The binder covers a β-sheet face of the CRISPR-associated endoribonuclease Cas2, where nonpolar side chains lie among polar and acidic loops. It is a 76-residue minibinder that meets this surface with its second and third helices.

Target sequence: MILVAYDIANDKVRTRFSKFLAKFGHRLQYSVFQIKHSEKILNNITTEIEHRYRKEFCGADSVMIFRIPEHAETKTIKFGYAKDMDSDILFL

Starting binder: MEEMIREVEKIIEEFKDYPQFREALEQAKKILEKVKKSPPSEKTERALRALLYFLEALMIIAAKEEAKEAARRHHH

The predicted pose of the binder on its target:
């Protein structure tokens, strides 16, 4: 699964971002969405953040994306273009 | 902000031996260290708050997984 956690100051921007995330998953709590682990979905989310929401976020806003295995065993598989998990998108 | 740092550290310590969360907690620790090295600001506060929201969500996931495991043991 993928968890998207955020703290976004502007109410209108925050609501639009949460509605966008709701297309791919469900709210786990206030500012955290649980999303199915799919590279296609992840790419869609990161692309939309970079091209649309980055312009609307203030410089203090933060969005974090975490990958959580569905079960206890984690298989770390890196593809030819895949980056280390440490390089996930952060707005700090 | 010091209160949020302590809460983040507490939750990370609670789950340090939880294999499902190991990689995500390593990432969370790196974010926390970056926040601690940075001057206090609205930016660092929001980053820390987003991190806390994530960690609280892990508690929800862990509680659901423990309930499922307990139910399976009773049926088998």
């Amino acid at each position: 699964m993928i968890l998207v956690a955020y703290d976004i100051a502007n109410d209108k921007v925050r609501t639009r971002f949460s509605k966008f995330l709701a297309k791919f998953g469900h709210r786990l709590q206030y500012s955290v969405f649980q999303i199915k682990h799919s590279e296609k979905i992840l790419n869609n989310i990161t692309t939309e953040i970079e091209h649309r929401y980055r312009k609307e976020f203030c410089g203090a806003d933060s969005v974090m994306i975490f990958r959580i295995p569905e079960h206890a065993e984690t298989k770390t598989i890196k593809f030819g273009y895949a980056k280390d998990m440490d390089s996930d998108i952060l707005f700090l | 902000m010091e209160e949020m740092i302590r809460e983040v550290e507490k939750i990370i310590e609670e789950f340090k031996d939880y294999p499902q969360f190991r990689e995500a907690l390593e990432q969370a620790k790196k974010i926390l260290e970056k926040v601690k090295k940075s001057p206090p600001s609205e930016k660092t506060e929001r980053a820390l708050r987003a991190l806390l929201y994530f960690l609280e969500a892990l508690m929800i996931i862990a509680a659901k997984e423990e309930a499922k495991e307990a139910a399976r043991r009773h049926h088998h």

All structures and outcomes here are computed, and none has been checked by experiment. Each design is made from the template, the best binder so far, and compared with it. Binder residues are spelled out (alanine 57), while three-letter names (Val32) belong to the target.

## Design 1

The swaps are lysine 30 to arginine, in helix 2 with no lasting target contact, and alanine 57 to glycine, in helix 3 against Val32. With both, the binder is predicted to hold the target more firmly, and this becomes the template. Arginine stays off the target, glycine grazes Leu3, Leu28, Gln29 and Val32, and tyrosine 53 gains Asp7. Losing the methyl group may let the helix settle closer, though neither swap is tested alone.

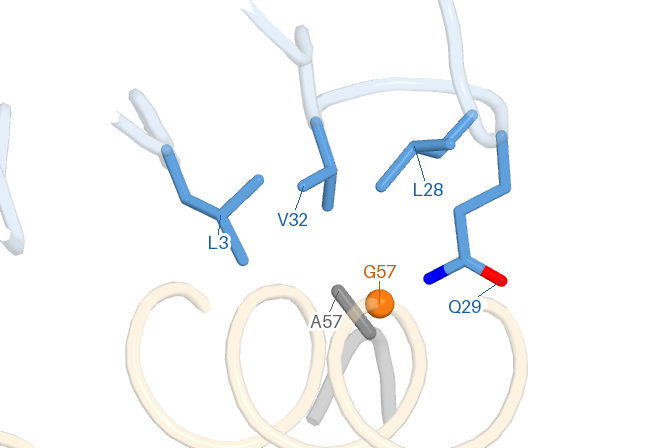
Alanine 57 to glycine near Leu3, Leu28, Gln29 and Val32, with the old side chain gray, the new one orange and target residues blue. Dashes in these pictures mark polar contacts in a single prediction; the text follows the consensus of the predictions, so the two can differ.

## Design 2

Alanine 50 to threonine alters a helix 3 contact with Tyr6 and Met64. The variant is likely to bind about as well as the template, which stays. Threonine adds Ala5 and a hydrogen bond to Ser62, and arginine 46 gains a salt bridge to Asp61, but arginine 49 leaves Asp7. Gains and losses may cancel.

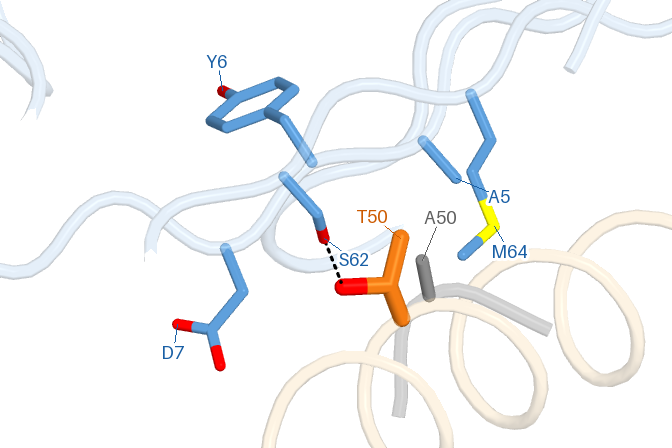
Alanine 50 to threonine beside Ala5, Tyr6, Ser62 and Met64.

## Design 3

Lysine 64 to glutamine changes a helix 3 residue that skims His26 and Leu28. The swap is expected to leave binding as is, and is not kept. Glutamine only brushes Leu28 and Gln34, so charge at this edge seems to matter little.

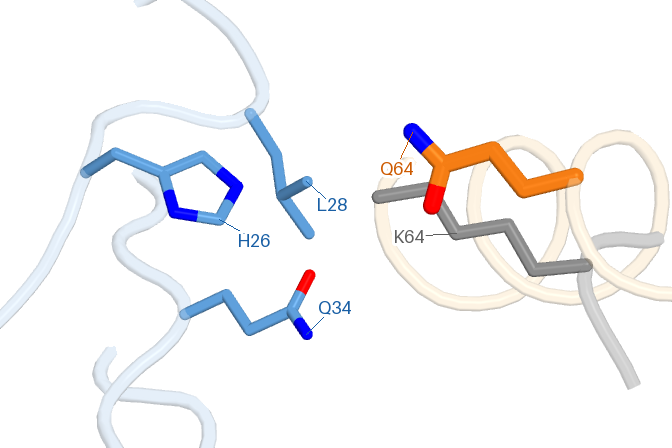
Lysine 64 to glutamine near His26, Leu28 and Gln34.

## Design 4

Helix 3 takes glutamate 42 to glutamine, at Ala60, and leucine 51 to arginine, at Met64. Against the template, the pair is predicted to make a far poorer binder and is dropped. No reliable bound arrangement emerges. Burying a charge against methionine is a plausible cause, but the swaps are not separated.

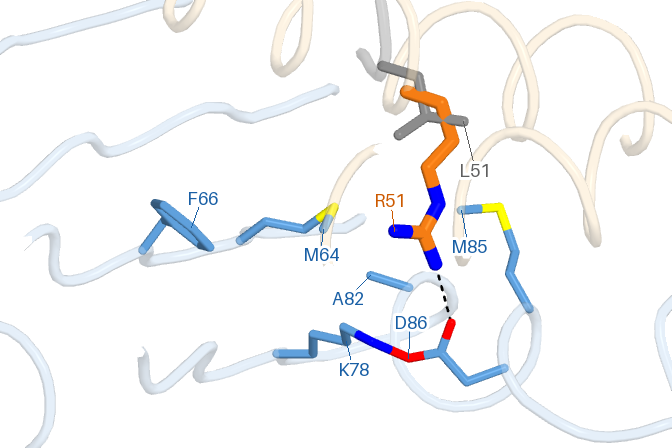
Leucine 51 to arginine near Met64 and Phe66.

## Design 5

Arginine 49 to tyrosine replaces a salt bridge partner of Asp7, and glycine 57 to histidine adds a side chain near Leu28, Gln29 and Val32. The modelled binder holds the target less firmly, so the template stands. Tyrosine touches Asp7 without the charge pairing. Histidine meets all three neighbours and hydrogen-bonds to Gln29, but isoleucine 60 loses Leu28 and isoleucine 61 loses Met1 and Leu3, suggesting that the ring props the helix away.

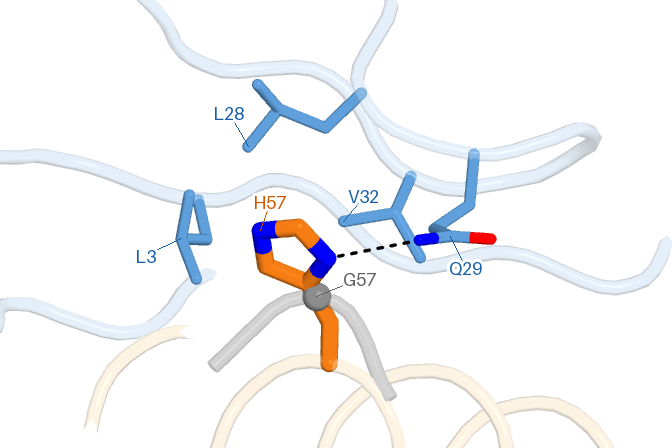
Glycine 57 to histidine among Leu3, Leu28, Gln29 and Val32.

## Design 6

Isoleucine 61 to valine trims a helix 3 contact with Met1, Leu3 and Leu28. The variant is likely to bind as avidly as the template and is not adopted. Valine retains Met1 and Leu3, so reaching Leu28 from here appears dispensable.

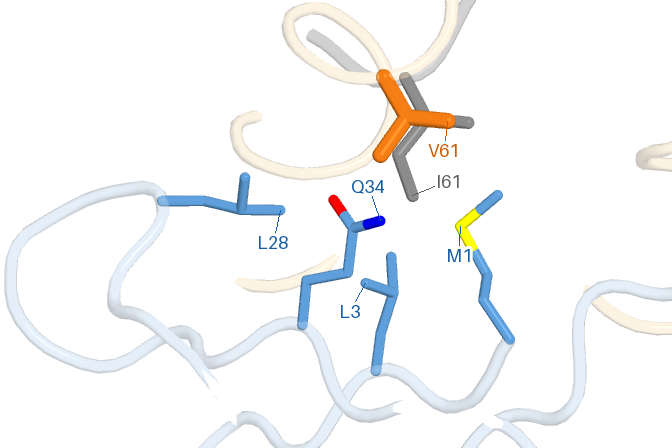
Isoleucine 61 to valine beside Met1, Leu3 and Leu28.

## Design 7

This design combines glutamate 23 to glutamine, at the fringe near Thr76 and Ile77; glutamate 42 to glutamine, at Ala60; and leucine 58 to tyrosine, at Ile68. They are expected to weaken binding sharply and are discarded. Glutamine 23 has no stable partner, glutamine 42 keeps Ala60, and tyrosine adds Met1 and Leu3. The binder shifts, with glutamine 20 and phenylalanine 21 leaving Ile68, perhaps crowded out by the tyrosine.

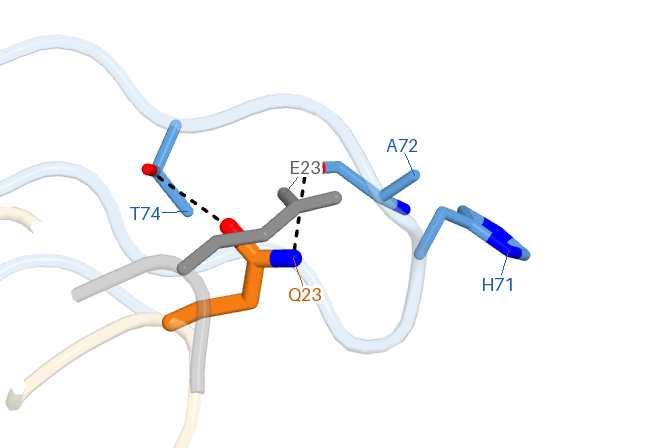
Glutamate 23 to glutamine near His71, Ala72 and Thr74, with the old binder laid onto the new pose.

## Design 8

Isoleucine 31 to tryptophan and leucine 51 to phenylalanine enlarge two residues resting on Met64, the first also on Phe66. Against the template, the prediction is a much poorer binder, and neither swap is kept. Phenylalanine gains Phe66, but tryptophan and glutamine 27 lose it, and glutamine 20 releases Ile68 and Pro69. The two aromatics probably overfill the space and displace helix 2.

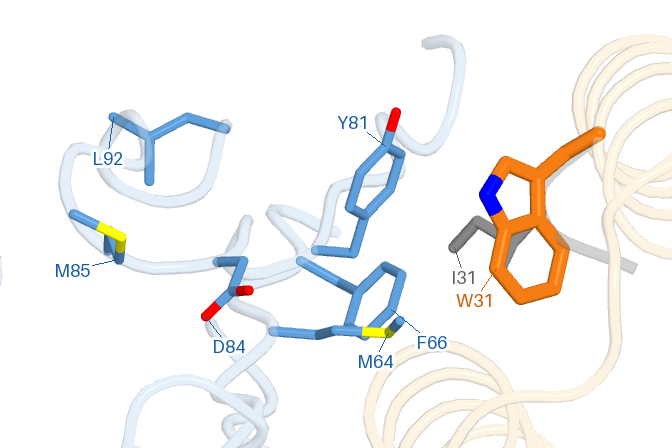
Isoleucine 31 to tryptophan near Met64 and Phe66.

## Design 9

Alanine 28 to leucine lengthens a helix 2 residue just reaching Phe66, and arginine 46 to lysine alters one that touches Ala9 and Ala60 and pairs with Asp7. With these, the binder is predicted to hold far less firmly, and the template remains. Lysine loses Ala9 but pairs with both Asp7 and Asp61; leucine meets Phe66, while isoleucine 31 loses Met64. Crowding is possible, though the contacts hardly explain so large a drop.

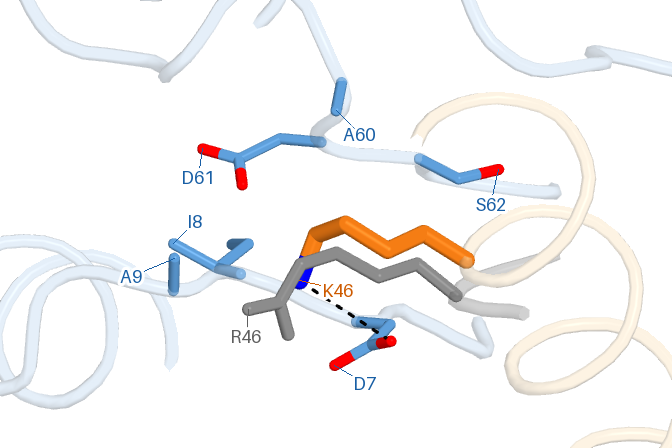
Arginine 46 to lysine beside Asp7, Ala9, Ala60 and Asp61.

## Design 10

The swaps are alanine 28 to lysine, near Phe66; phenylalanine 54 to isoleucine, on Leu3, Phe66 and Ile68; and lysine 64 to tyrosine, by His26 and Leu28. The variant is likely to bind much less avidly than the template and is set aside. Its placement on the target is uncertain. Losing the central ring or bringing charge to a nonpolar patch could each be responsible.

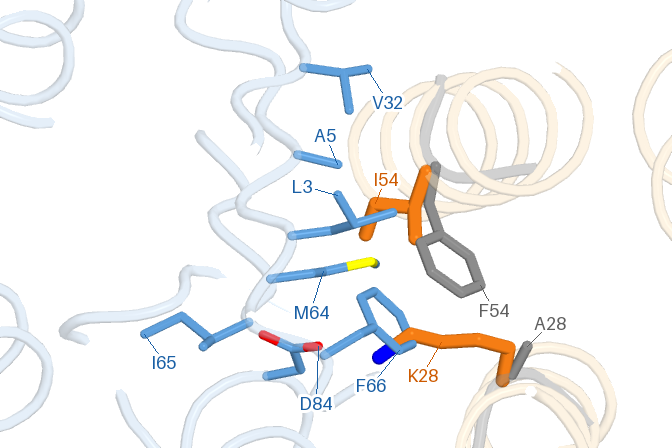
Phenylalanine 54 to isoleucine and alanine 28 to lysine near Leu3, Met64 and Phe66, with the variant laid onto the earlier pose.

## Design 11

Lysine 43 to leucine changes a helix 3 contact with Ala60 and Leu92, and phenylalanine 54 to leucine removes the ring on Leu3, Phe66 and Ile68. The pair is expected to weaken binding greatly and is not retained. Leucine 43 keeps only Ala60. Leucine 54 meets Ala5, Met64 and Phe66, apparently unable to span Leu3 and Ile68, although either swap may contribute.

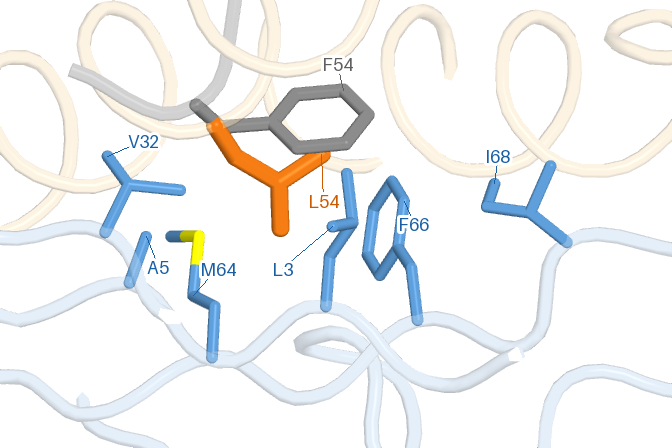
Phenylalanine 54 to leucine among Leu3, Ala5, Met64, Phe66 and Ile68.

## Design 12

Glutamate 56 to glutamine neutralizes a helix 3 residue hydrogen-bonded to Gln29. Against the template, the swap is predicted to give a better binder, and it is carried forward. Glutamine only grazes Gln29 in this model, so contacts do not explain the gain. An amide may simply cost less to shield from water than a carboxylate.

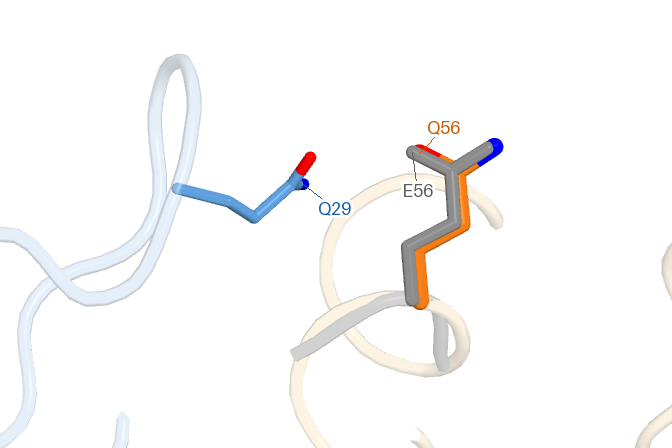
Glutamate 56 to glutamine beside Gln29.

## Design 13

Glutamine 20 to arginine changes a helix 2 residue that touches Ile68 and hydrogen-bonds to the Pro69 backbone. It comes with glutamate 23 to serine, now clear of the target, and alanine 47 to glutamine, loosely near Ser62 and Met64. With all three, the modelled binder holds more firmly and becomes the template. Arginine keeps the hydrogen bond and trades Ile68 for Pro69 and a salt bridge to Glu70, while the others make only glancing contacts. The charge pair is a likely but unisolated contributor.

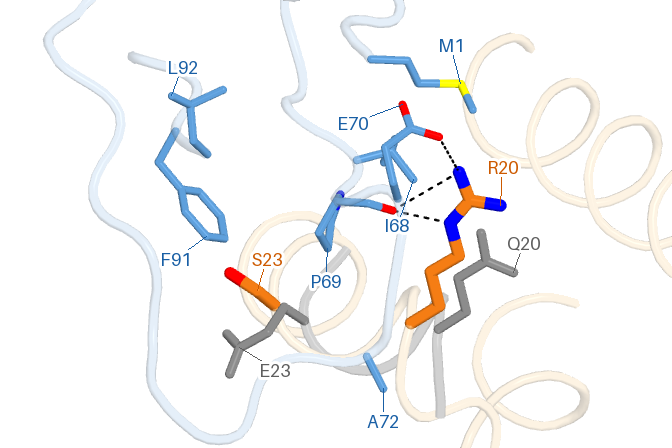
Glutamine 20 to arginine and glutamate 23 to serine near Ile68, Pro69, Glu70 and Leu92.

## Design 14

Arginine 22 to lysine, off the interface in helix 2, accompanies phenylalanine 54 to tryptophan, on Leu3, Phe66 and Ile68. The variant is likely to bind far less avidly than the template and is dropped. Lysine remains uninvolved. Tryptophan adds Ala5 and a hydrogen bond to the Leu3 backbone, but tyrosine 53 loses its bond to Gln29 and arginine 20 no longer rests on Pro69. The larger ring probably disturbs the fit of both helices.

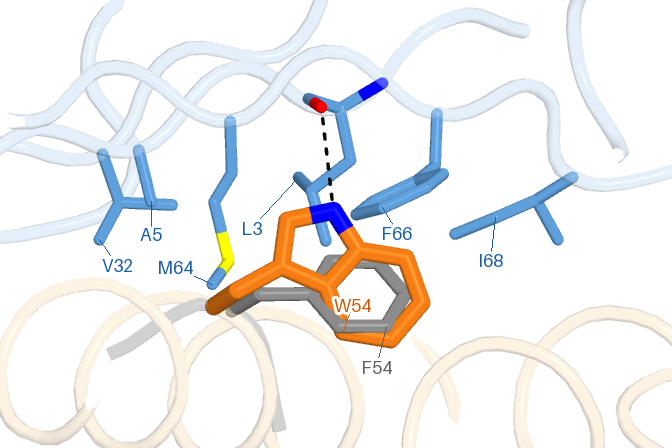
Phenylalanine 54 to tryptophan among Leu3, Ala5, Phe66 and Ile68.

## Design 15

The swaps are lysine 43 to arginine, at Ala60, and isoleucine 61 to phenylalanine, at Met1, Leu3 and Leu28. They are expected to leave binding essentially unchanged, so the template stays. Arginine adds Asp86, phenylalanine lies on Met1 and Gln34, and tyrosine 53 gains Asp7. Glutamine 56 loses the hydrogen bond it makes to Gln29 in the current template, and isoleucine 60 loses Leu28, perhaps offsetting those gains.

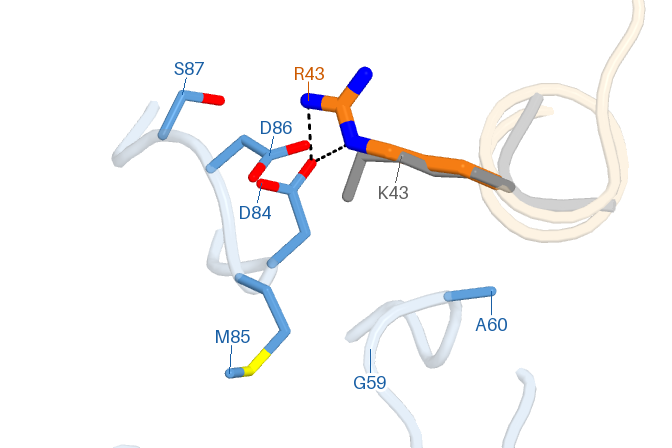
Lysine 43 to arginine near Ala60 and Asp86.

## Design 16

Proline 19 to methionine alters a helix 2 residue skimming Ala72. Against the template, the prediction is an equivalent binder, and the swap is not kept. Methionine merely brushes Ala72 and Glu73, presumably burying little.

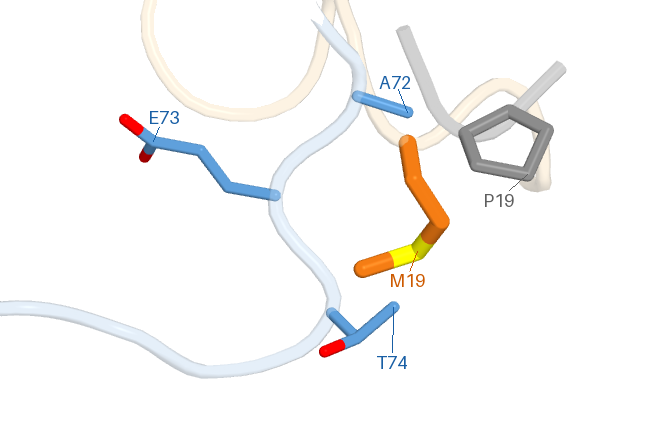
Proline 19 to methionine near Ala72, Glu73 and Thr74.

## Design 17

Arginine 46 to isoleucine replaces a partner of Asp7, Ala9 and Ala60, and alanine 50 to leucine adds bulk at Tyr6 and Met64. With both, the binder is predicted to hold much less firmly, and the template stands. Isoleucine keeps only Ala60, while leucine adds Ala5, Asp7 and Ser62. The binder moves, and arginine 20 leaves Pro69 and Glu70. The lost salt bridge and a wedging leucine may both matter.

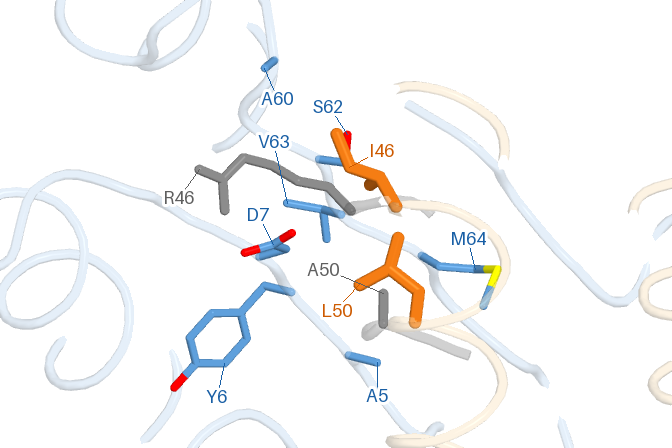
Alanine 50 to leucine and arginine 46 to isoleucine near Tyr6, Asp7, Ala60 and Met64.

## Design 18

Lysine 43 to methionine, at Ala60, joins glutamine 47 to tryptophan, near Ser62 and Met64. The variant is likely to bind far less avidly than the template and is discarded. Both new side chains barely reach the target, and arginine 46 gains bonds to Asp7 and Asp61. Contacts leave the drop unexplained, though losing positive charge near acidic loops could contribute.

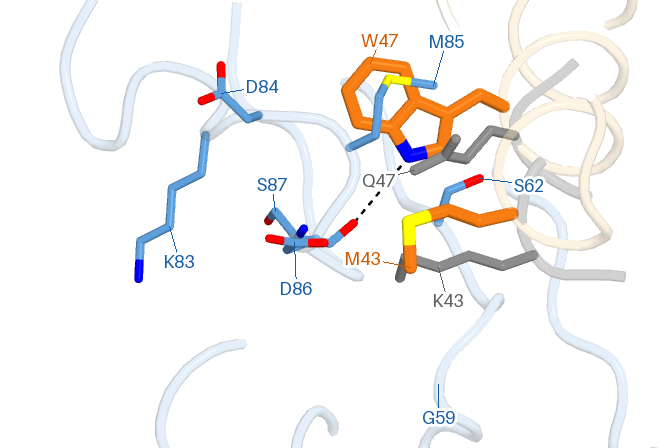
Glutamine 47 to tryptophan and lysine 43 to methionine near Gly59, Ser62 and Asp86.

## Design 19

Tyrosine 53 to glycine removes a helix 3 ring lying on Tyr30 and Ser31, and glycine 57 to alanine restores a methyl group near Val32. The pair is expected to weaken binding severely and is not adopted. Position 53 keeps only its backbone hydrogen bond to Gln29, alanine meets Val32, and isoleucine 60 loses Gln29. Lost ring packing and a less stable helix are plausible causes, though the alanine may share the blame.

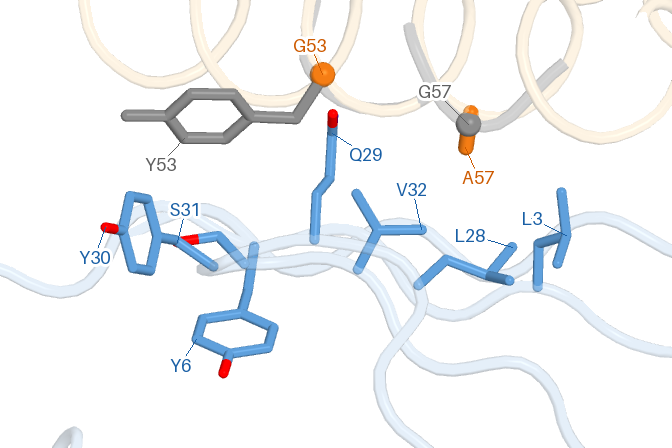
Tyrosine 53 to glycine and glycine 57 to alanine near Gln29, Tyr30, Ser31 and Val32.

## What the predictions favor

The best binder is design 13, confidently modelled and predicted to bind far better than the start. It carries arginine 20, serine 23, arginine 30, glutamine 47, glutamine 56 and glycine 57.

Final binder: MEEMIREVEKIIEEFKDYPRFRSALEQAKRILEKVKKSPPSEKTERQLRALLYFLQGLMIIAAKEEAKEAARRHHH

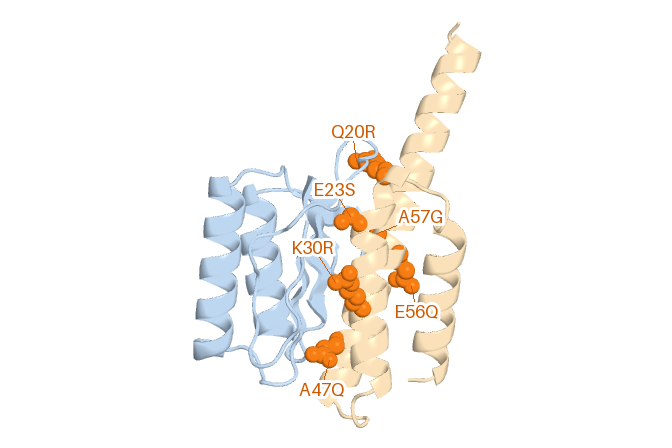
The final complex, with the target pale blue, the binder pale orange and side chains that differ from the start as orange spheres.

The predictions favor a closely fitted nonpolar centre: phenylalanine 54 across Leu3, Phe66 and Ile68, flanked by phenylalanine 21, isoleucine 31, leucine 51 and leucine 58. They also favor a small residue at 50, glycine at 57, tyrosine 53 on Tyr30 and Ser31, and neutral glutamine 56 beside Gln29. Around this centre, the preferred side chains are basic, with arginines 46 and 49 at Asp7, arginine 20 at Glu70, and lysine or arginine at 43. Binder positions 19, 61 and 64 appear more tolerant.

The changes to avoid are resizing phenylalanine 54, adding bulk or charge over Met64, Phe66 and Ile68, and removing positive charge near the acidic loops. Most of these lessons are inferred from combined swaps. Extra local contacts alone do not improve predicted binding, and they often come at the cost of contacts elsewhere.